# A minibinder against a ubiquinone methyltransferase

A lone tryptophan on a strand marked one side of the binding site on 3-demethylubiquinone-9 3-methyltransferase from Alphaproteobacteria. Beside it lay a helical surface rich in methionine and leucine, fringed by polar residues. All structures and outcomes described here were predicted, not measured.

Target sequence: MSDIINPCLWFDGQAEEAAHFYASLLPDSHVDAVNRAPADFPDGRKGDVLTVEFTLAGRPFVGLNGGPLFKFNEAVSFQIHCKDQEEVDRLSNALSAIPEAEQCGWVKDKFGLSWQIVPEVLLRLMKASDPGKAQRVMEAMLTMKRIDIAAIERAAEEGHSMNEAARSSMGVE

Starting 75-residue minibinder: MAALLRKVLDKLLALLPSSKEPFKERLRKIRAELKSESQFEDALRQAREVVAESGDLNAGKPFASGVHMIEIASQ

Computed backbone of the complex, before any changes:
């Protein structure tokens, strides 16, 4: 991982809380430093957390308590690639704070940051050389809030056989 | 790629409310005109414009996820 480009996340006072929250969810993650104001300043007091340096999945991050000027939106999101449904469910349960924001594995957390919780098998199935399989997998994924691995795997296989049986039964002669 | 983009367009049409009917009409036209792979890039560009102009965040996520999946499938 390049150490010359690190995400800096803007919070309204919650940088330390957020850093500990994220670090509790991901492997190789921890808070590295909490930097505090050395004296009073117009919008805060001595001892207030200004920045938090933390590591998520081996990548360095900075949390900045920049105040209320900026808010997160969907223009930036972090993708987490999950190995199985247990990881998808655990991370979705922990991160999703706004149920109406859930679509196609997207979640929005309690700080307003967007994440995409993506199972690795979805990516593998979309790379399949069978165009019909890719269409069925994508169509299934597009109907989901949280991605259900078993359901996309079933779509990859069942729709082909079911469509062939249905076409035969339509009486094409 | 055109077949996958048509599936994305179908989902957008299902998600957008009746208050967004002018945008839905534009998506229907894009879908109807998307018949071959040579039309894919123009259809994608037009669909992106419609999604952006609609301002509907719930349509944007399936669009972005669908486009990402199309790119993966084309590798």
């Amino acid at each position: 991982m390049s150490d010359i480009i690190n995400p800096c996340l803007w919070f309204d006072g919650q940088a330390e809380e957020a850093a500990h929250f994220y670090a509790s969810l991901l492997p190789d993650s921890h808070v590295d430093a909490v930097n505090r104001a050395p004296a009073d300043f117009p919008d805060g007091r001595k001892g207030d957390v200004l920045t938090v340096e933390f590591t998520l999945a081996g990548r360095p991050f900075v949390g900045l308590n920049g105040g209320p000027l900026f808010k997160f939106n969907e223009a930036v999101s972090f993708q987490i690639h999950c190995k199985d449904q247990e990881e998808v469910d655990r991370l979705s349960n922990a991160l999703s704070a706004i149920p109406e924001a859930e679509q196609c594995g997207w979640v929005k957390d309690k700080f307003g940051l967007s994440w995409q919780i993506v199972p690795e098998v979805l990516l593998r199935l979309m790379k399949a050389s069978d165009p019909g399989k890719a269409q069925r997998v994508m169509e299934a994924m597009l109907t989901m809030k949280r991605i259900d691995i078993a359901a996309i795997e079933r779509a990859a296989e069942e729709g082909h056989s079911m469509n062939e049986a249905a076409r035969s039964s339509m009486g094409v002669e | 790629m055109a077949a996958l983009l048509r599936k994305v367009l179908d989902k957008l049409l299902a998600l957008l409310p009746s208050s967004k009917e002018p945008f839905k009409e534009r998506l229907r036209k894009i879908r109807a005109e998307l018949k071959s792979e040579s039309q894919f890039e123009d259809a994608l560009r037009q669909a992106r414009e419609v999604v952006a102009e609609s301002g509907d965040l719930n349509a944007g996520k399936p669009f972005a996820s669908g486009v990402h999946m199309i790119e993966i499938a084309s590798q």

The binder met this surface with helices 1 and 4. Each step mutated the best design so far and was compared with it; mutations were carried forward only where stated.

## Helix 4 and the methionine patch

Introducing Ser65→Tyr + Met69→Ser + Ile72→Glu greatly lowered predicted binding. In helix 4, Ser65 had hydrogen-bonded to target Trp106, while Met69 and Ile72 had covered target Leu123 and Met126. No reliable complex emerged, perhaps because a bulky ring replaced the serine while polar groups replaced both hydrophobic contacts.

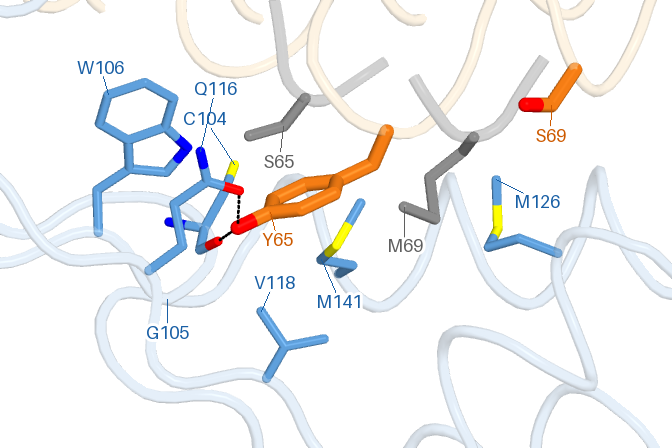
Ser65→Tyr and Met69→Ser near target Trp106, Met126 and Met141, with old side chains gray, new ones orange and target residues blue. Here and below, any dashes link polar atoms that lie close in one sampled model; a bond that most other predictions lack is treated as absent in the text.

Lys7→Tyr + Ser65→Phe + Gly66→Ile probably left the binder holding far less tightly, by the prediction. Lys7 in helix 1 had formed a salt bridge with target Glu139, which tyrosine cannot do. The other mutations enlarged two small interface residues, and the binder's placement became uncertain.

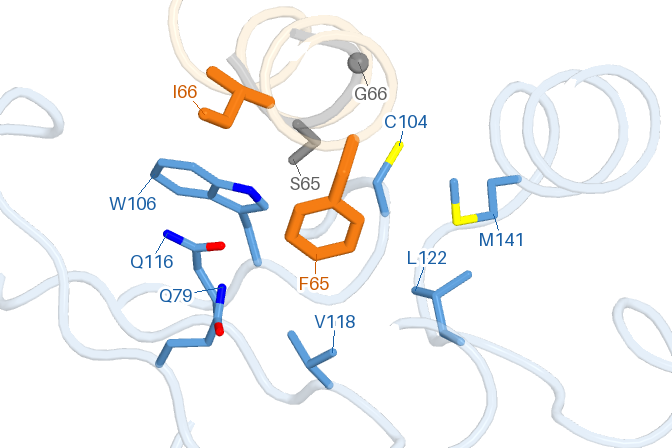
Ser65→Phe and Gly66→Ile near target Cys104, Trp106 and Met141.

The notable thing about Leu4→Lys + Leu57→Tyr + Ala73→Leu was that it sharply weakened the modelled interaction. Leu4 in helix 1 had rested on target Gln135 and Met138; in helix 4, Leu57 had grazed target Glu74 and Ala73 had met target Met126. Charge beside a methionine may have been costly, but without a dependable structure the cause stayed open.

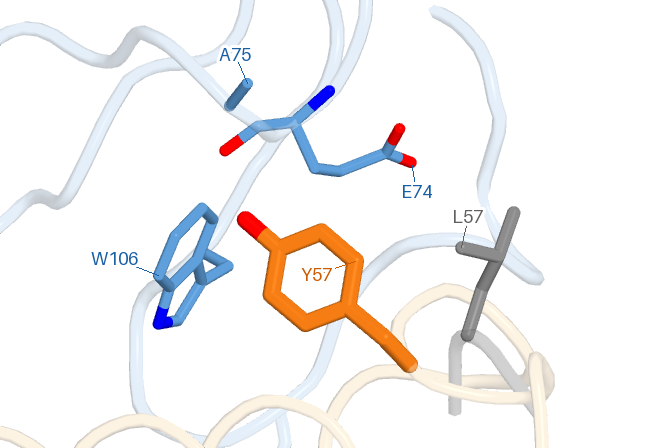
Leu57→Tyr, overlaid on the earlier design's pose, near target Glu74 and Trp106.

Ile72→Leu made computed binding essentially no different. Leucine, of equal size and similar hydrophobicity, covered the same target residues, Leu123, Met126 and Lys127, although binder Met69 lost touch with Leu123.

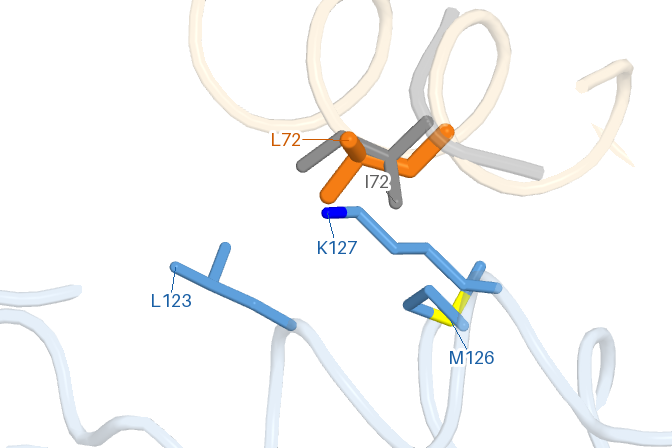
Ile72→Leu beside target Leu123, Met126 and Lys127.

## Position 65 and the helix 1 flank

Introducing Lys35→Arg + Gln39→Gly + Ser65→Thr raised predicted binding, and all three were carried forward. Positions 35, in a loop, and 39, in helix 3, made no lasting target contact. Threonine, with its added methyl group, kept serine's hydrogen bond to target Trp106 and its packing against Cys104 and Met141. Binder Ile70 reached target Met138, while binder Pro62 slipped from target Cys104. These shifts did not clearly explain the gain.

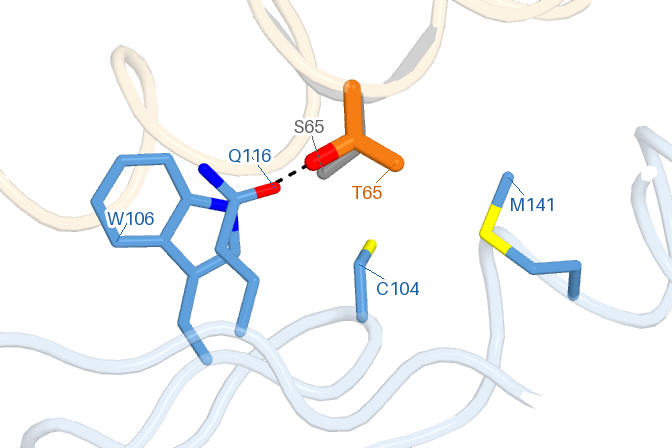
Ser65→Thr among target Cys104, Trp106 and Met141.

Leu4→Trp + Ile70→Phe + Ala73→Met probably loosened binding greatly, according to the calculation. Leu4 and, in helix 4, Ile70 had both lain against target Met138, with Ala73 on target Met126. Enlarging all three plausibly overfilled this region, and no trustworthy arrangement was found.

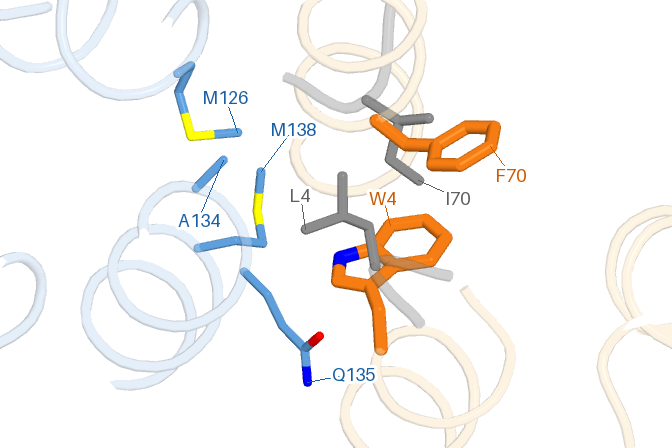
Leu4→Trp and Ile70→Phe near target Met126, Gln135 and Met138.

What mattered about Leu4→Trp + Thr65→Ile + Ala73→Met was that it severely weakened the predicted interaction. The complex was again uncertain with Ile70 untouched, which cast suspicion on the two repeated mutations. However, isoleucine also removed the hydroxyl that had bonded to target Trp106.

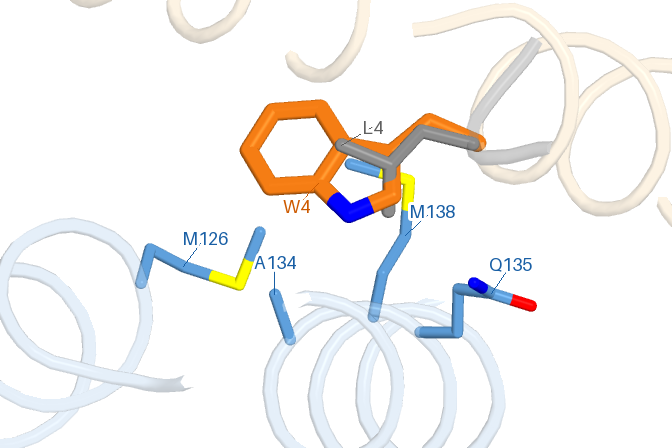
Leu4→Trp, overlaid on the earlier design's pose, near target Ala134, Gln135 and Met138.

Lys7→Ser + Ile70→Met + Ala73→Val made modelled binding weaker. Ser7 offered target Glu139 a hydrogen bond in place of a salt bridge and packing. Met70 only brushed target Met138, while Val73 still met target Met126. Lost charge pairing and looser packing could each have contributed.

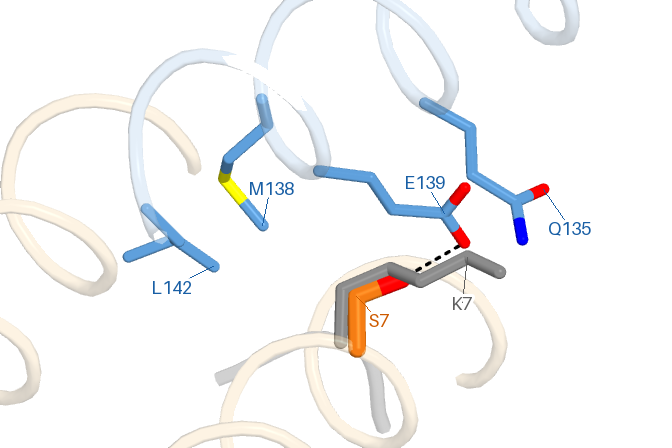
Lys7→Ser near target Gln135 and Glu139.

## Along the face of helix 4

Introducing Gly66→Arg lowered predicted binding drastically, leaving no well-defined complex. Glycine had sat just within reach of target Met138 and Leu142, where a long, charged side chain probably found neither room nor a partner.

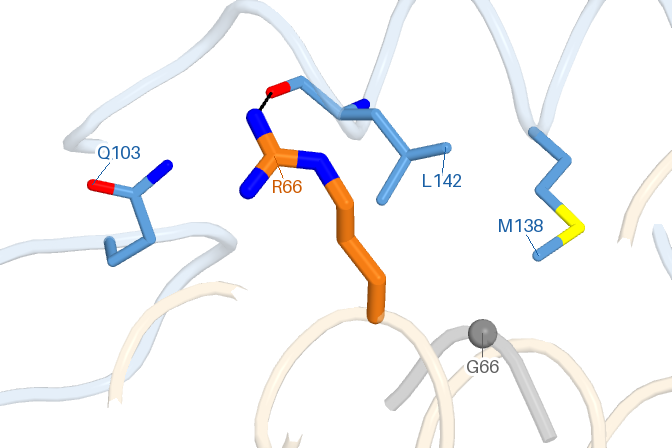
Gly66→Arg near target Gln103, Met138 and Leu142.

Ile72→Arg probably left the binder far less tightly attached, as modelled. Isoleucine had lain against target Met126 and Lys127. Arginine would bring charge to the methionine and could repel the lysine, although no dependable structure was available to check this.

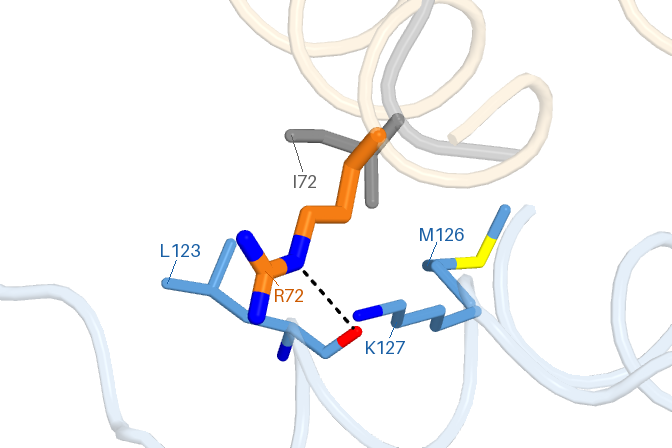
Ile72→Arg beside target Leu123, Met126 and Lys127.

The main point about Pro62→Met was that it strengthened the computed interaction, and it was kept. Proline had only skimmed target Gln103, Cys104 and Leu142; the longer, flexible methionine packed against them, apparently filling unused space. Binder Lys11, in helix 1, traded its hydrogen bond to the target Leu142 backbone for a salt bridge with Glu139 and contact with Thr143. Binder Ala3 and Lys61 lost packing against target Gln135 and Glu74, respectively.

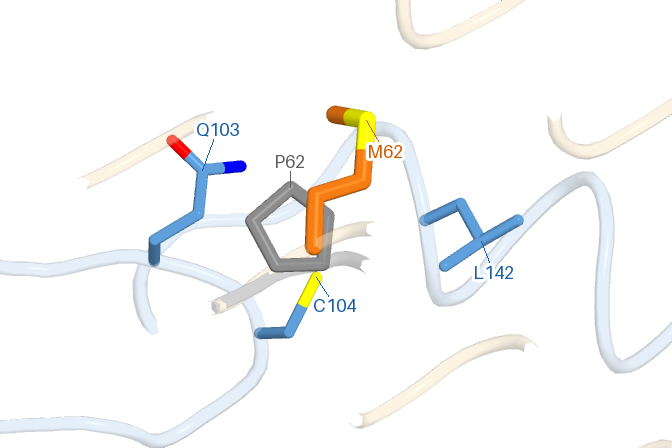
Pro62→Met beside target Gln103, Cys104 and Leu142.

Leu57→Met + Thr65→Leu + Ile72→Thr made predicted binding much weaker, with no credible placement. Leu57 had hardly engaged the target, so the likelier causes were the other two. Leucine added bulk and removed the hydroxyl beside target Trp106, and threonine offered target Met126 less hydrophobic surface.

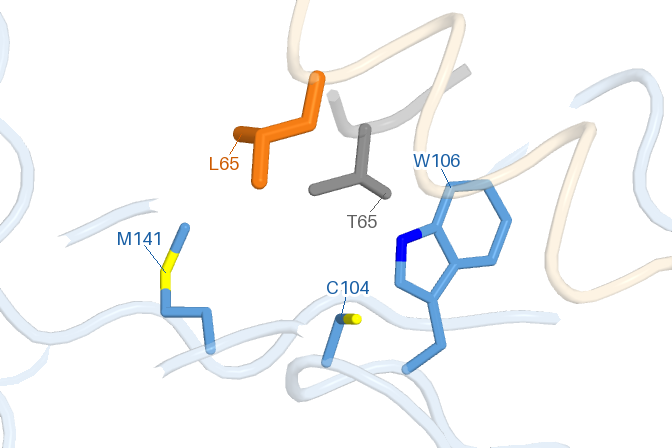
Thr65→Leu near target Cys104, Trp106 and Met141.

Introducing Gly66→Tyr greatly lowered modelled binding. The ring did pack against target Met138 and Leu142, which glycine had scarcely reached, and a few contacts appeared elsewhere. However, binder Val8 in helix 1 lost target Met138, and binder Lys11 lost its salt bridge and its contact with target Leu142. Together with the arginine result, this suggested that bulk here crowded the interface.

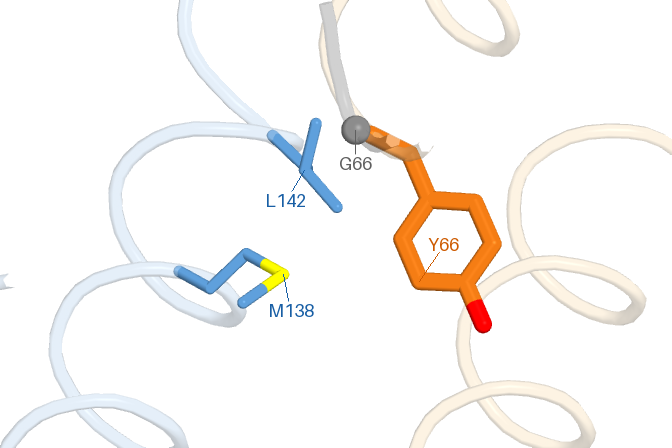
Gly66→Tyr beside target Met138 and Leu142.

Ala3→Ser + Val8→Gln + Met62→Asp probably left a much looser complex, and its predicted geometry was unreliable. Ala3, in helix 1, had been peripheral, but Val8 and Met62 had both covered target Leu142, with Val8 also on target Met138. Polar replacements would be expected to suit those side chains poorly.

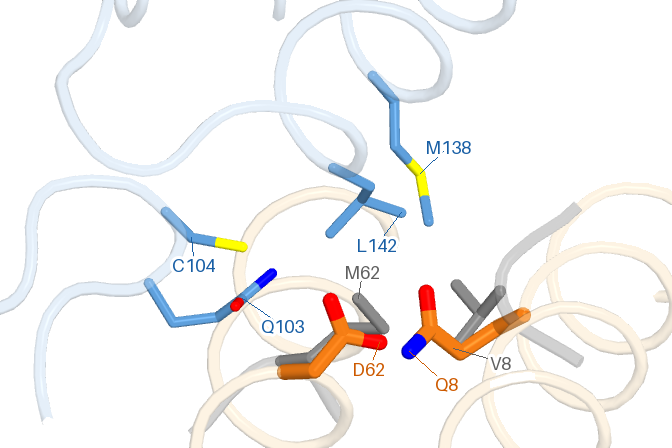
Met62→Asp and Val8→Gln near target Cys104, Met138 and Leu142.

The finding for Met69→Val was that it greatly weakened the predicted interaction, with no settled binding mode. Methionine had spanned target Leu122, Leu123, Met126 and Met138. Valine is hydrophobic too, but was probably too short to bridge them, and its branching suits helices less well.

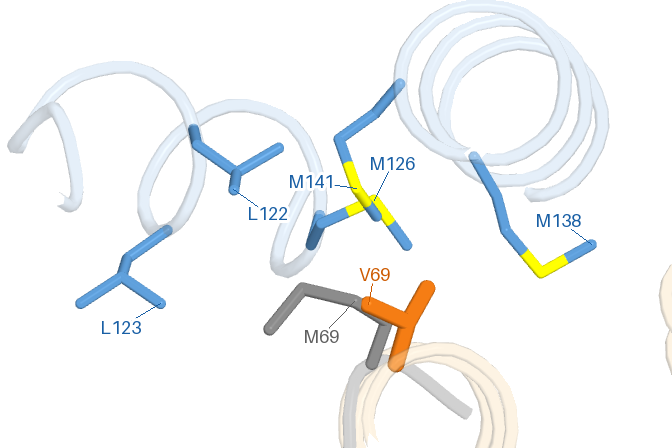
Met69→Val among target Leu122, Leu123, Met126, Met138 and Met141.

## The tryptophan edge and the polar rim

Ala2→Met + Thr65→Ser + His68→Arg made computed binding stronger, and the set was retained. Position 2, in helix 1, stayed clear of the target, and Arg68 in helix 4 gave up histidine's glancing contact with target Gln79. Ser65 still packed against target Cys104 and Met141 but lacked the Trp106 hydrogen bond, which therefore seemed dispensable. Binder Lys61 regained a salt bridge with target Glu74, and binder Met69 exchanged target Leu123 for Met141. No single mutation could be credited.

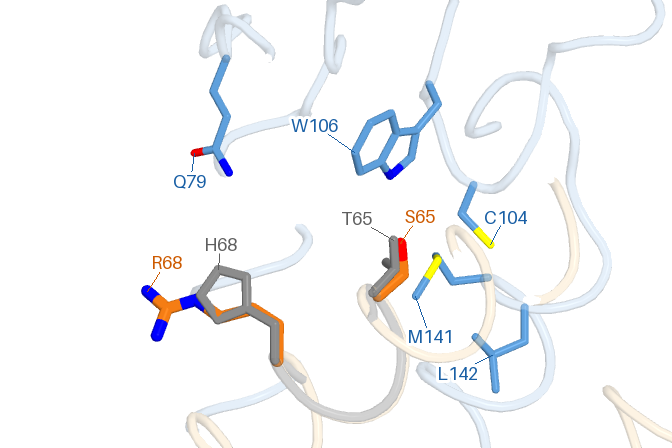
Thr65→Ser and His68→Arg near target Gln79, Trp106 and Met141.

Introducing Leu4→Arg + Lys11→Ser + Ser65→Thr lowered predicted binding. Arg4 kept leucine's contacts with target Gln135 and Met138 and added a hydrogen bond to the Pro131 backbone, while Thr65 restored the bond to target Trp106. Ser11 still touched target Leu142 but lost Thr143 and the Glu139 salt bridge. That loss, or charge beside Met138, may have outweighed the new bonds.

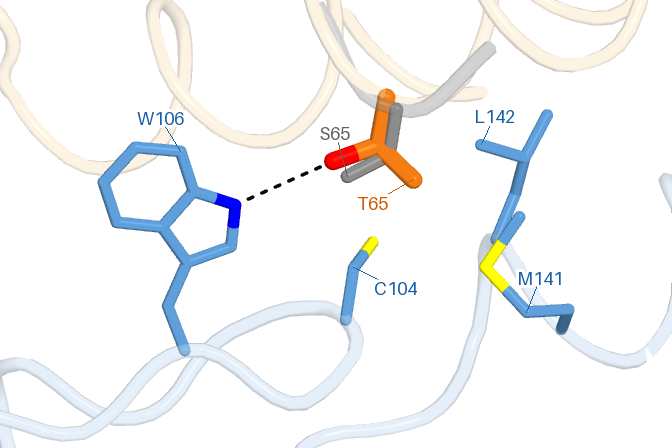
Ser65→Thr beside target Cys104, Trp106 and Met141.

## What the target asked of a binder

The best design overall carried Ala2→Met + Lys35→Arg + Gln39→Gly + Pro62→Met + His68→Arg, with position 65 back at serine. It was predicted to bind far better than the starting design, through a confidently modelled interface.

Final sequence: MMALLRKVLDKLLALLPSSKEPFKERLRKIRAELRSESGFEDALRQAREVVAESGDLNAGKMFASGVRMIEIASQ

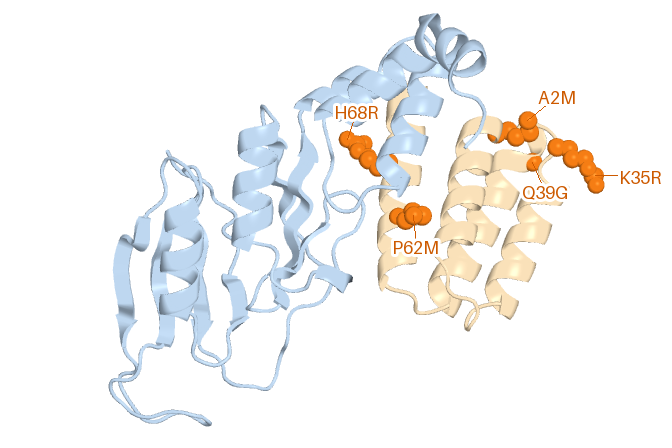
The final complex, with the target pale blue, the binder pale orange and side chains that differ from the start as orange spheres.

The predictions favored a closely fitted hydrophobic center. Binder Met69 supplied the reach to span target Leu122, Met126, Met138 and Met141, and Met62 filled the space by target Gln103 and Leu142. Position 72 accepted isoleucine or leucine against target Met126. Binder Leu4 and Val8 covered target Met138, although they were only ever changed alongside other residues.

Small residues were favored between the methionines: serine or threonine at 65, and glycine at 66. At the rim, the preferred design paired binder Lys7 and Lys11 with target Glu139, and binder Lys61 with target Glu74. The predictions argued against bulk at 66 and probably 65, a shortened side chain at 69, charge at 72, and giving up hydrophobic packing or salt bridges for extra hydrogen bonds.